Side-chain requirements of a minibinder against a gamma-glutamylcyclotransferase family protein

The starting design was a 63-residue minibinder that lay with a strand, two helices and adjoining loops against its target, a gamma-glutamylcyclotransferase family protein from Henriciella sp. All structures were computed, and every verdict on binding came from a prediction, not a measurement.

Target sequence: MSTKTVKQDVPAARLYFAYGSNLKTEQLEKRVGPVEPVALARLDDYKLVFNRRGSYRPGGVASIKPYKASTVYGVVFKLGEEAFSKLDEIEDPAAYERVPLTVTTEDGKPLRCQTYVAFPQGYFPPSPAYLDIIREGAREHGLPPDYVRALGRRQVLQEAA

Starting binder sequence: MIVTFFDDDGEIYEMSDENLRMMARQVRRSKNPEAYLAYYRELFRRNGLEELFEEFLRAYAAA

This is the structural model for those sequences.
């Protein structure tokens, strides 16, 4: 029985798939300490949703749900040893849970990681400021330009006339 | 089986057997499956899809 891959992979316990405002590296590092972006990745047959009212911000917060023929793009970060413990505290545990996930890297390889998924309530358009953070992070890492443009066209929480 | 309905964001959602099973596995593994069950019950009820929700519950029980 062939028993081992000759190279050591970063364990899934240390890999975090970001698809929301934590795409912005500065924000993520302020929350959890130094991180390393290790792959641009996609999650096929999921769509990006805003399916829960924000606890402390206006508008909906980002999550993902199964959706055939749709793709969510993001970044896999290698986290420091205690970073997931910090994220668990920062992410509202009544609102999000950490789950295992397999994403696809740019070169087509599967990559096991973890992410956060919101408990759904409905549809709540994101605030413009929140969506801008997501778009800034997406541009920072060079996510596909068509995907970044599509983010800019999403319905946002409207200001009073 | 393919059932189409309007998702809560107004987009057309195509529910296949595979998609239903994916959703059921996600909910089964959750630390709070009741939150998902309450959400999907209401989503399907709003669309007149109570039978689809019963099918979802069977998939959830088998997951």
């Amino acid at each position: 029985m062939s028993t081992k891959t000759v190279k050591q992979d970063v364990p899934a316990a240390r890999l975090y798939f970001a698809y929301g405002s934590n795409l912005k590296t500065e924000q993520l590092e302020k929350r959890v300490g130094p991180v390393e972006p290790v792959a641009l990745a996609r999650l096929d047959d999921y769509k990006l949703v805003f399916n829960r009212r924000g606890s402390y911000r206006p508008g909906g917060v980002a999550s993902i749900k199964p959706y055939k023929a749709s793709t969510v793009y993001g970044v896999v970060f290698k986290l420091g040893e205690e970073a997931f413990s910090k994220l668990d505290e920062i992410e509202d545990p009544a609102a999000y849970e950490r789950v295992p996930l397999t994403v696809t890297t740019e070169d087509g390889k599967p990559l096991r990681c973890q992410t956060y998924v919101a408990f759904p309530q409905g549809y709540f358009p994101p605030s413009p400021a929140y969506l801008d953070i997501i778009r800034e992070g997406a541009r920072e890492h060079g996510l596909p330009p068509d995907y970044v443009r599509a983010l800019g066209r999403r319905q946002v929480l409207q200001e009073a006339a | 089986m393919i059932v189409t309905f309007f998702d809560d964001d107004g987009e057309i959602y195509e529910m296949s057997d595979e998609n239903l099973r994916m959703m059921a596995r996600q909910v089964r593994r959750s630390k709070n499956p009741e939150a998902y069950l309450a959400y999907y019950r209401e989503l399907f009820r709003r669309n007149g899809l109570e039978e689809l929700f019963e099918e979802f519950l069977r998939a959830y029980a088998a997951a």

The binder's Asp7, Asp9 and Glu11 formed salt bridges with the target's Lys47, and Asp7 also reached Lys65. Binder Tyr13 and Met22 rested on the target's Pro66–Tyr67 stretch. Further along, binder Ser30 and Lys31 hydrogen-bonded to target Glu97, while Asn32, Ala35, Tyr36 and Tyr39 covered the target loop from Phe119 to Gly122. Each new design was made from, and compared with, the best design so far.

The first design put asparagine in place of the binder's Glu11, which paired with target Lys47, and leucine in place of Ile12, which grazed target Tyr67. It was predicted to be a poorer binder. Asn11 found no stable partner and Leu12 still only grazed Tyr67, although binder Glu14 gained a backbone hydrogen bond there. The lost salt bridge was the likelier cause, but neither mutation was tested alone.

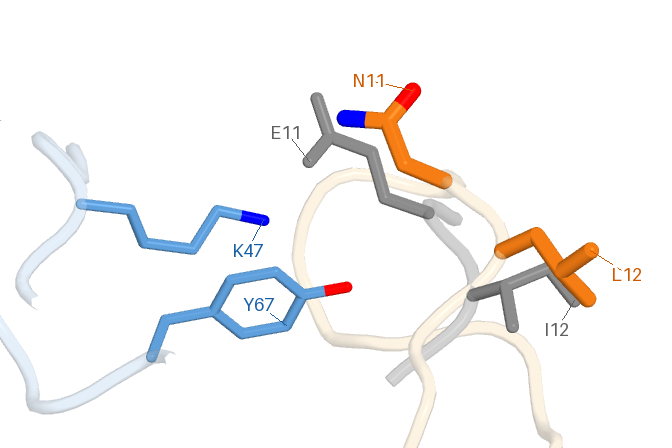
Asn11 and Leu12 near target Lys47 and Tyr67, with old side chains gray, new ones orange and target residues blue. Each close-up shows one of several predicted models, with close polar atoms joined by dashes; the text follows the consensus of the predictions, so the two can differ.

Leucine was next tried in place of binder Tyr39, which lay on target Pro120, Gln121 and Gly122. The predicted hold loosened greatly, and the binder could not be placed reliably. A short, branched side chain probably could not cover this loop as a flat ring did.

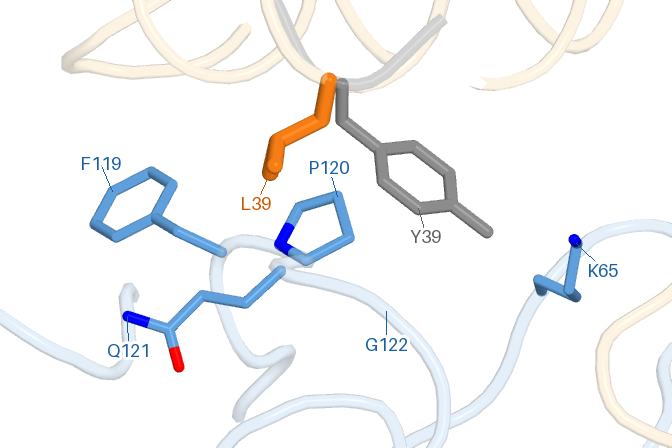
Leucine at 39, overlaid on the earlier pose, beside target Pro120, Gln121 and Gly122.

Another design combined leucine in place of binder Asn32 with phenylalanine in place of Tyr36. Both original residues touched target Phe119, and the tyrosine also met Pro120. Following these mutations, modelled binding was far weaker, with no dependable arrangement of the complex. Each had removed a polar group, and either loss might have mattered.

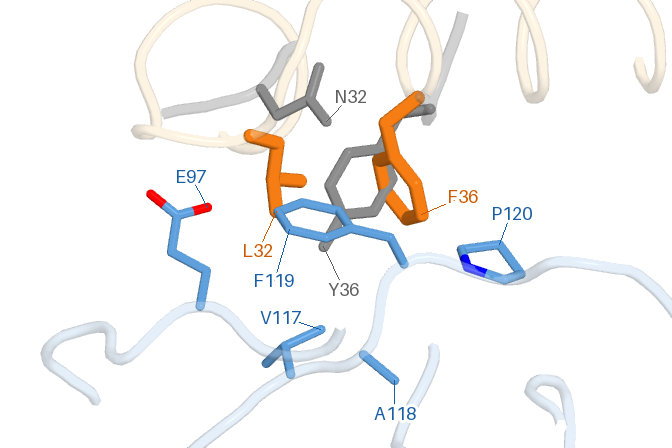
Leu32 and Phe36 near target Glu97, Phe119 and Pro120.

Lysine in place of binder Ser30, the hydrogen-bond partner of target Glu97, was paired with methionine in place of Tyr39, the ring over target Pro120 to Gly122. According to the model, recognition was probably severely impaired, and the binding geometry became uncertain. This again suggested a need for the ring at 39, though the lysine may have contributed.

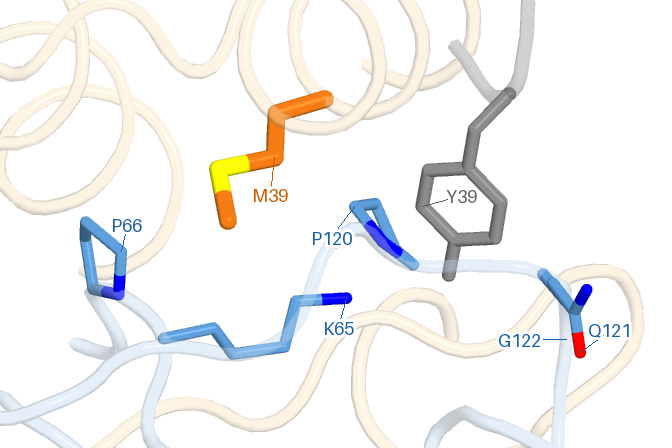
Methionine at 39, overlaid on the earlier pose, beside target Pro120, Gln121 and Gly122.

Leucine alone was then put in place of binder Tyr36, which sat against target Phe119 and Pro120. The variant was computed to be a much poorer binder, without a trustworthy pose. Hydrophobicity alone was apparently insufficient, perhaps because aromatic rings stack well on phenylalanine and proline.

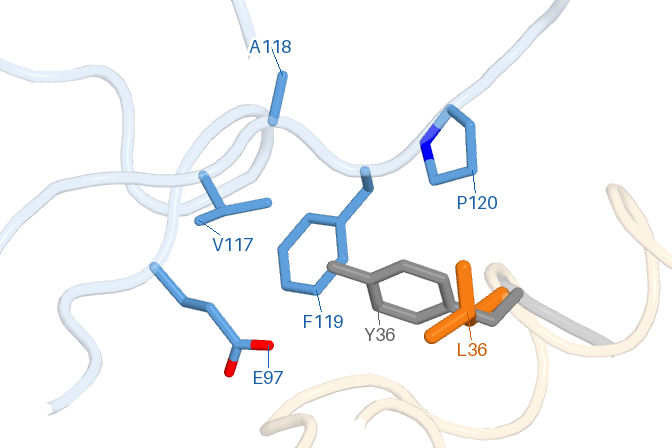
Leucine at 36, overlaid on the earlier pose, near target Phe119 and Pro120.

The next design had isoleucine in place of binder Asn32, a loop residue touching target Phe119. With it, the expected grip slackened sharply and no convincing placement emerged. Despite the aromatic neighbor, this position seemed to want a polar group, or a side chain that constrained the loop less.

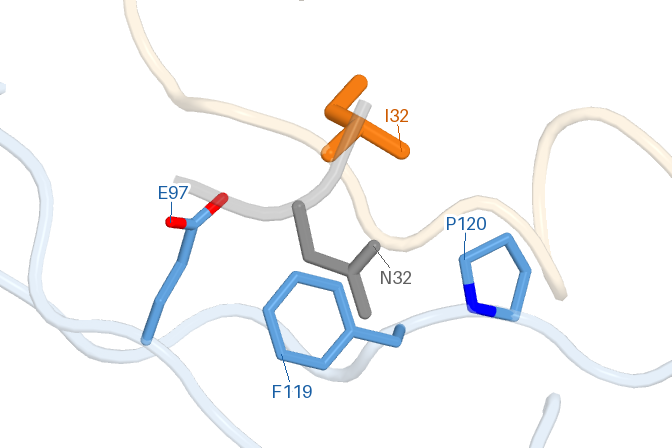
Isoleucine at 32, overlaid on the earlier pose, near target Glu97, Phe119 and Pro120.

Methionine in place of binder Asn19, which brushed target Tyr67 and Lys68, came with arginine in place of Tyr36, the ring on target Phe119 and Pro120. Predicted binding was much weaker, and the binder's position was again unresolved. Losing the ring was a plausible cause, although the mutations were not separated. The starting design remained the best so far.

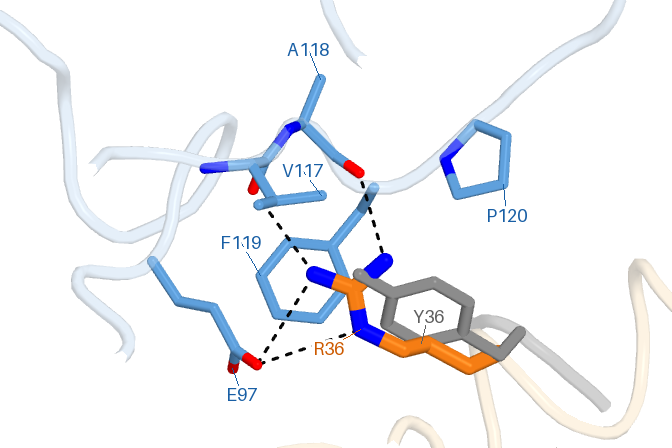
Arginine at 36 near target Phe119 and Pro120.

Leucine was then introduced in place of binder Gln26, which lightly touched target Ile64, Pro66 and Val117, together with arginine in place of Asn32, beside target Phe119. The model indicated that recognition was probably enhanced, and both mutations were carried forward in a new best design so far. Leu26 packed against Pro66, and binder Met23 gained contact with target Lys65. Arg32 kept the Phe119 contact and hydrogen-bonded to the backbone of target Ala94, as suits a long side chain with a polar tip. Either mutation, or both, could have produced the gain.

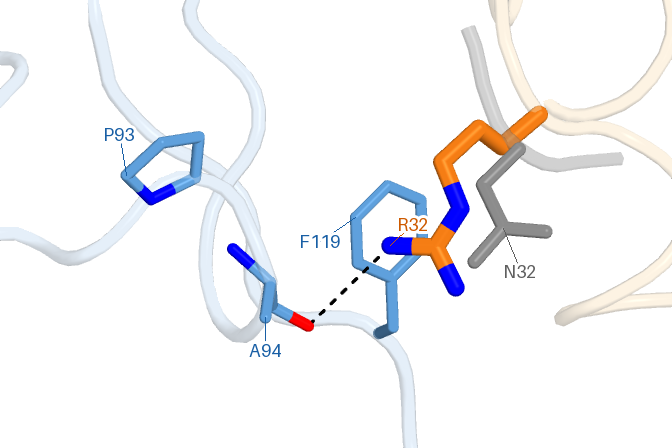
Arginine at 32 with target Pro93, Ala94 and Phe119.

In this background binder Asn19 lay against target Tyr67 and hydrogen-bonded to the backbone of Lys68. Glycine in its place gave what was predicted to be a badly compromised binder. Gly19 only skimmed target Pro66. Binder Glu18 lost its contact with Lys68, and Met22 left Tyr67 and Lys68 for target Tyr46, while Ile12 gained a backbone hydrogen bond to Tyr67. Removing the side chain probably left a gap, and glycine may also have destabilized the first helix.

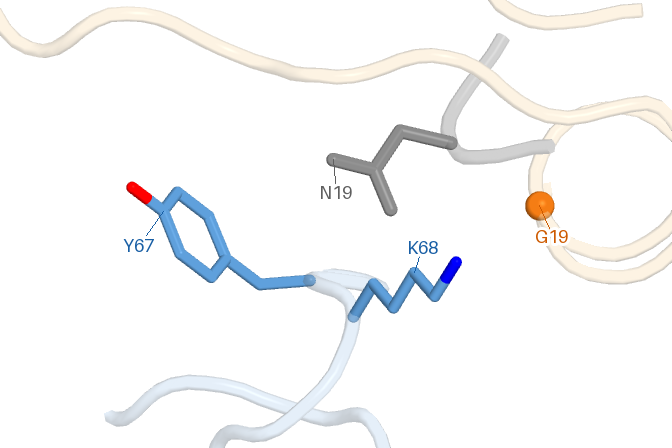
Glycine at 19 near target Tyr67 and Lys68.

Alanine was tried in place of binder Glu14, which made only slight contact with target Tyr67. The modelled hold stayed about the same, and the mutation was not kept. Ala14 formed a backbone hydrogen bond to Tyr67, and binder Asp8 gained packing on target Tyr123. The glutamate side chain appeared dispensable.

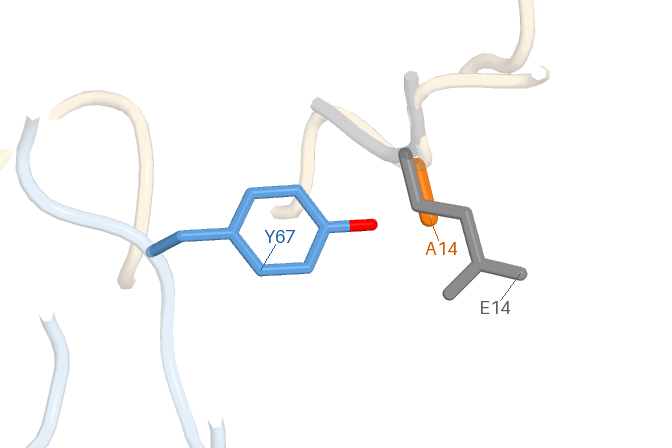
Alanine at 14 beside target Tyr67.

Methionine then went in place of binder Arg29, which grazed target Pro100. The design was expected to bind about as strongly as before and was set aside. Met29 only brushed target Glu97, Pro100 and Leu101, suggesting a position too peripheral to matter much.

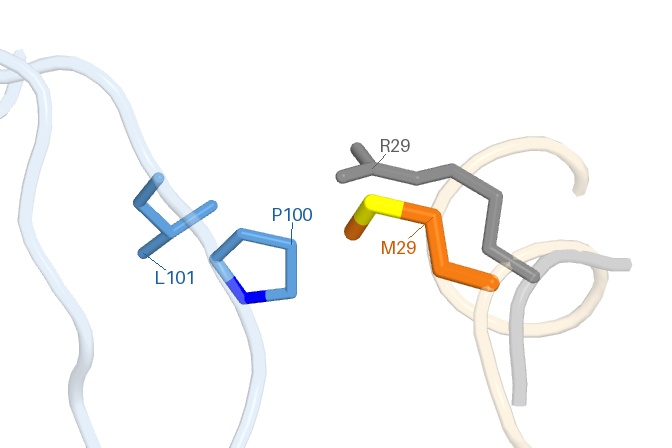
Methionine at 29 near target Pro100 and Leu101.

Lysine in place of binder Arg32, which bonded to the target's Ala94 backbone, was combined with methionine in place of Ala35; both original residues touched target Phe119. Recognition was probably left intact, according to the model, and neither mutation was retained. Both new residues met Phe119, and Lys32 bonded to the backbone of target Pro93 instead. Lysine seemed able to do arginine's job, while the extra bulk at 35 brought no evident benefit.

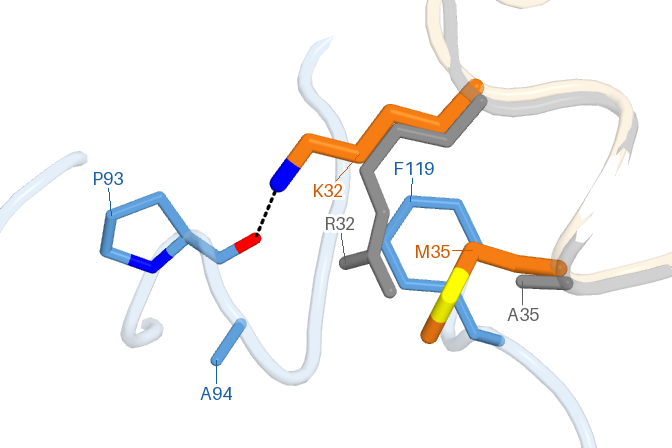
Lys32 and Met35 with target Pro93, Ala94 and Phe119.

Isoleucine was placed at binder position 19, where asparagine had touched target Tyr67 and bonded to the Lys68 backbone. This variant was predicted to be an improved binder and became the best design so far. The pose shifted, and Ile19 packed across target Pro66, Tyr67 and Lys68. Binder Asp8 gained contact with target Tyr123 and Ile12 a backbone hydrogen bond to Tyr67. Binder Glu18 left Lys68 and approached the like-charged target Asp45, while Met22 lost Tyr67 and Lys68. Several of these changes had also accompanied glycine, so the gain probably came from isoleucine's own nonpolar packing, which outweighed the lost hydrogen bond.

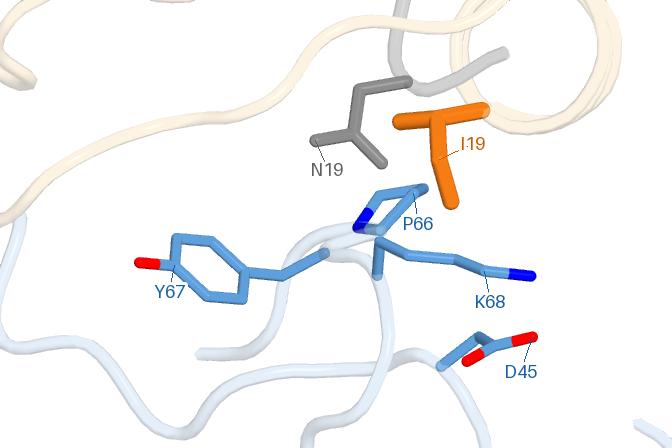
Isoleucine at 19 with target Asp45, Pro66, Tyr67 and Lys68.

Alanine was next put in place of binder Met22, which now rested on target Asp45, Tyr46 and Pro66. The computed hold was essentially unchanged, and methionine was kept. Ala22 touched only Pro66, implying that the longer side chain's other contacts added little.

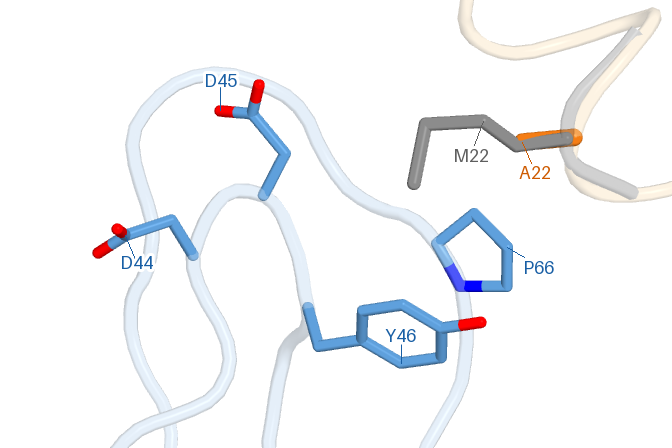
Alanine at 22 near target Asp45, Tyr46 and Pro66.

Tryptophan was tried in place of binder Tyr36, by then packed against target Val117, Phe119 and Pro120. Following this mutation, predicted binding was weaker. Trp36 touched the same residues, so the contacts did not explain the decline; the larger ring may have fitted less well, or the hydroxyl may have been missed.

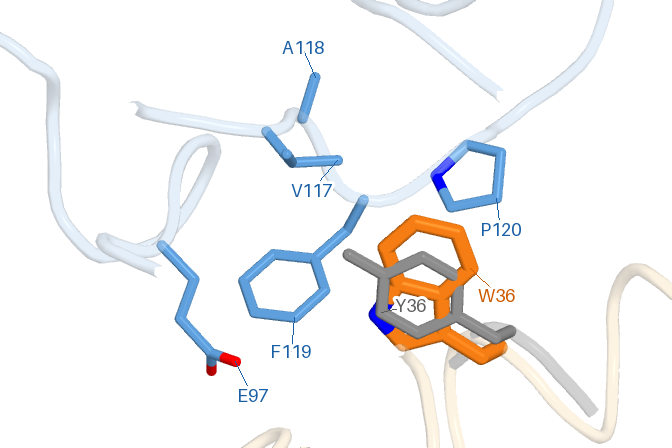
Tryptophan at 36 with target Val117, Phe119 and Pro120.

Glutamate went in place of binder Tyr13, which lay on target Lys65 and Tyr67 and hydrogen-bonded to the Pro66 backbone. The model suggested that recognition was probably impaired. Glu13 formed a salt bridge with Lys65 and still touched Tyr67, but the bond to Pro66 disappeared, as did binder Asp8's contact with target Tyr123. The new charge pair apparently could not repay the loss of the ring and its hydrogen bond.

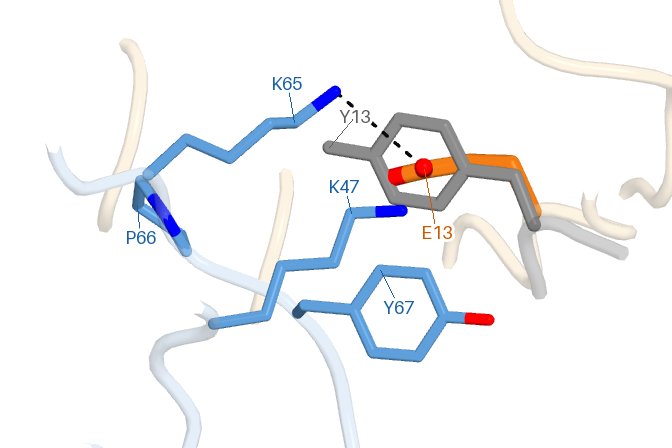
Glutamate at 13 with target Lys65, Pro66 and Tyr67.

The best design overall thus carried isoleucine in place of Asn19, leucine in place of Gln26 and arginine in place of Asn32. It was predicted to bind far better than the starting design, with a confidently modelled interface.

Final binder sequence: MIVTFFDDDGEIYEMSDEILRMMARLVRRSKRPEAYLAYYRELFRRNGLEELFEEFLRAYAAA

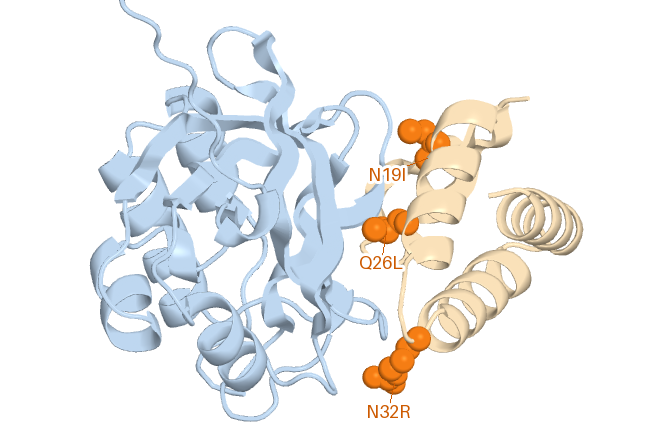
The final complex, with the target pale blue, the binder pale orange and the mutated side chains as orange spheres.

The predictions favored tyrosine at binder positions 36 and 39, against the target's Phe119–Gln121 loop, and at 13, beside target Lys65 to Tyr67. They favored isoleucine at 19, covering target Pro66 to Lys68, and a long, basic side chain at 32 that could lie on target Phe119 and reach the backbone near Ala94. Leucine at 26, acidic residues facing target Lys47 and Lys65, and Ser30 beside target Glu97 belonged to the favored design, though their separate contributions were not established. Binder positions 14, 22, 29 and 35 tolerated the changes tried. The predictions argued against replacing the interface tyrosines, even with a larger ring or a salt-bridge partner, against branched hydrophobic residues at 32, and against glycine at 19.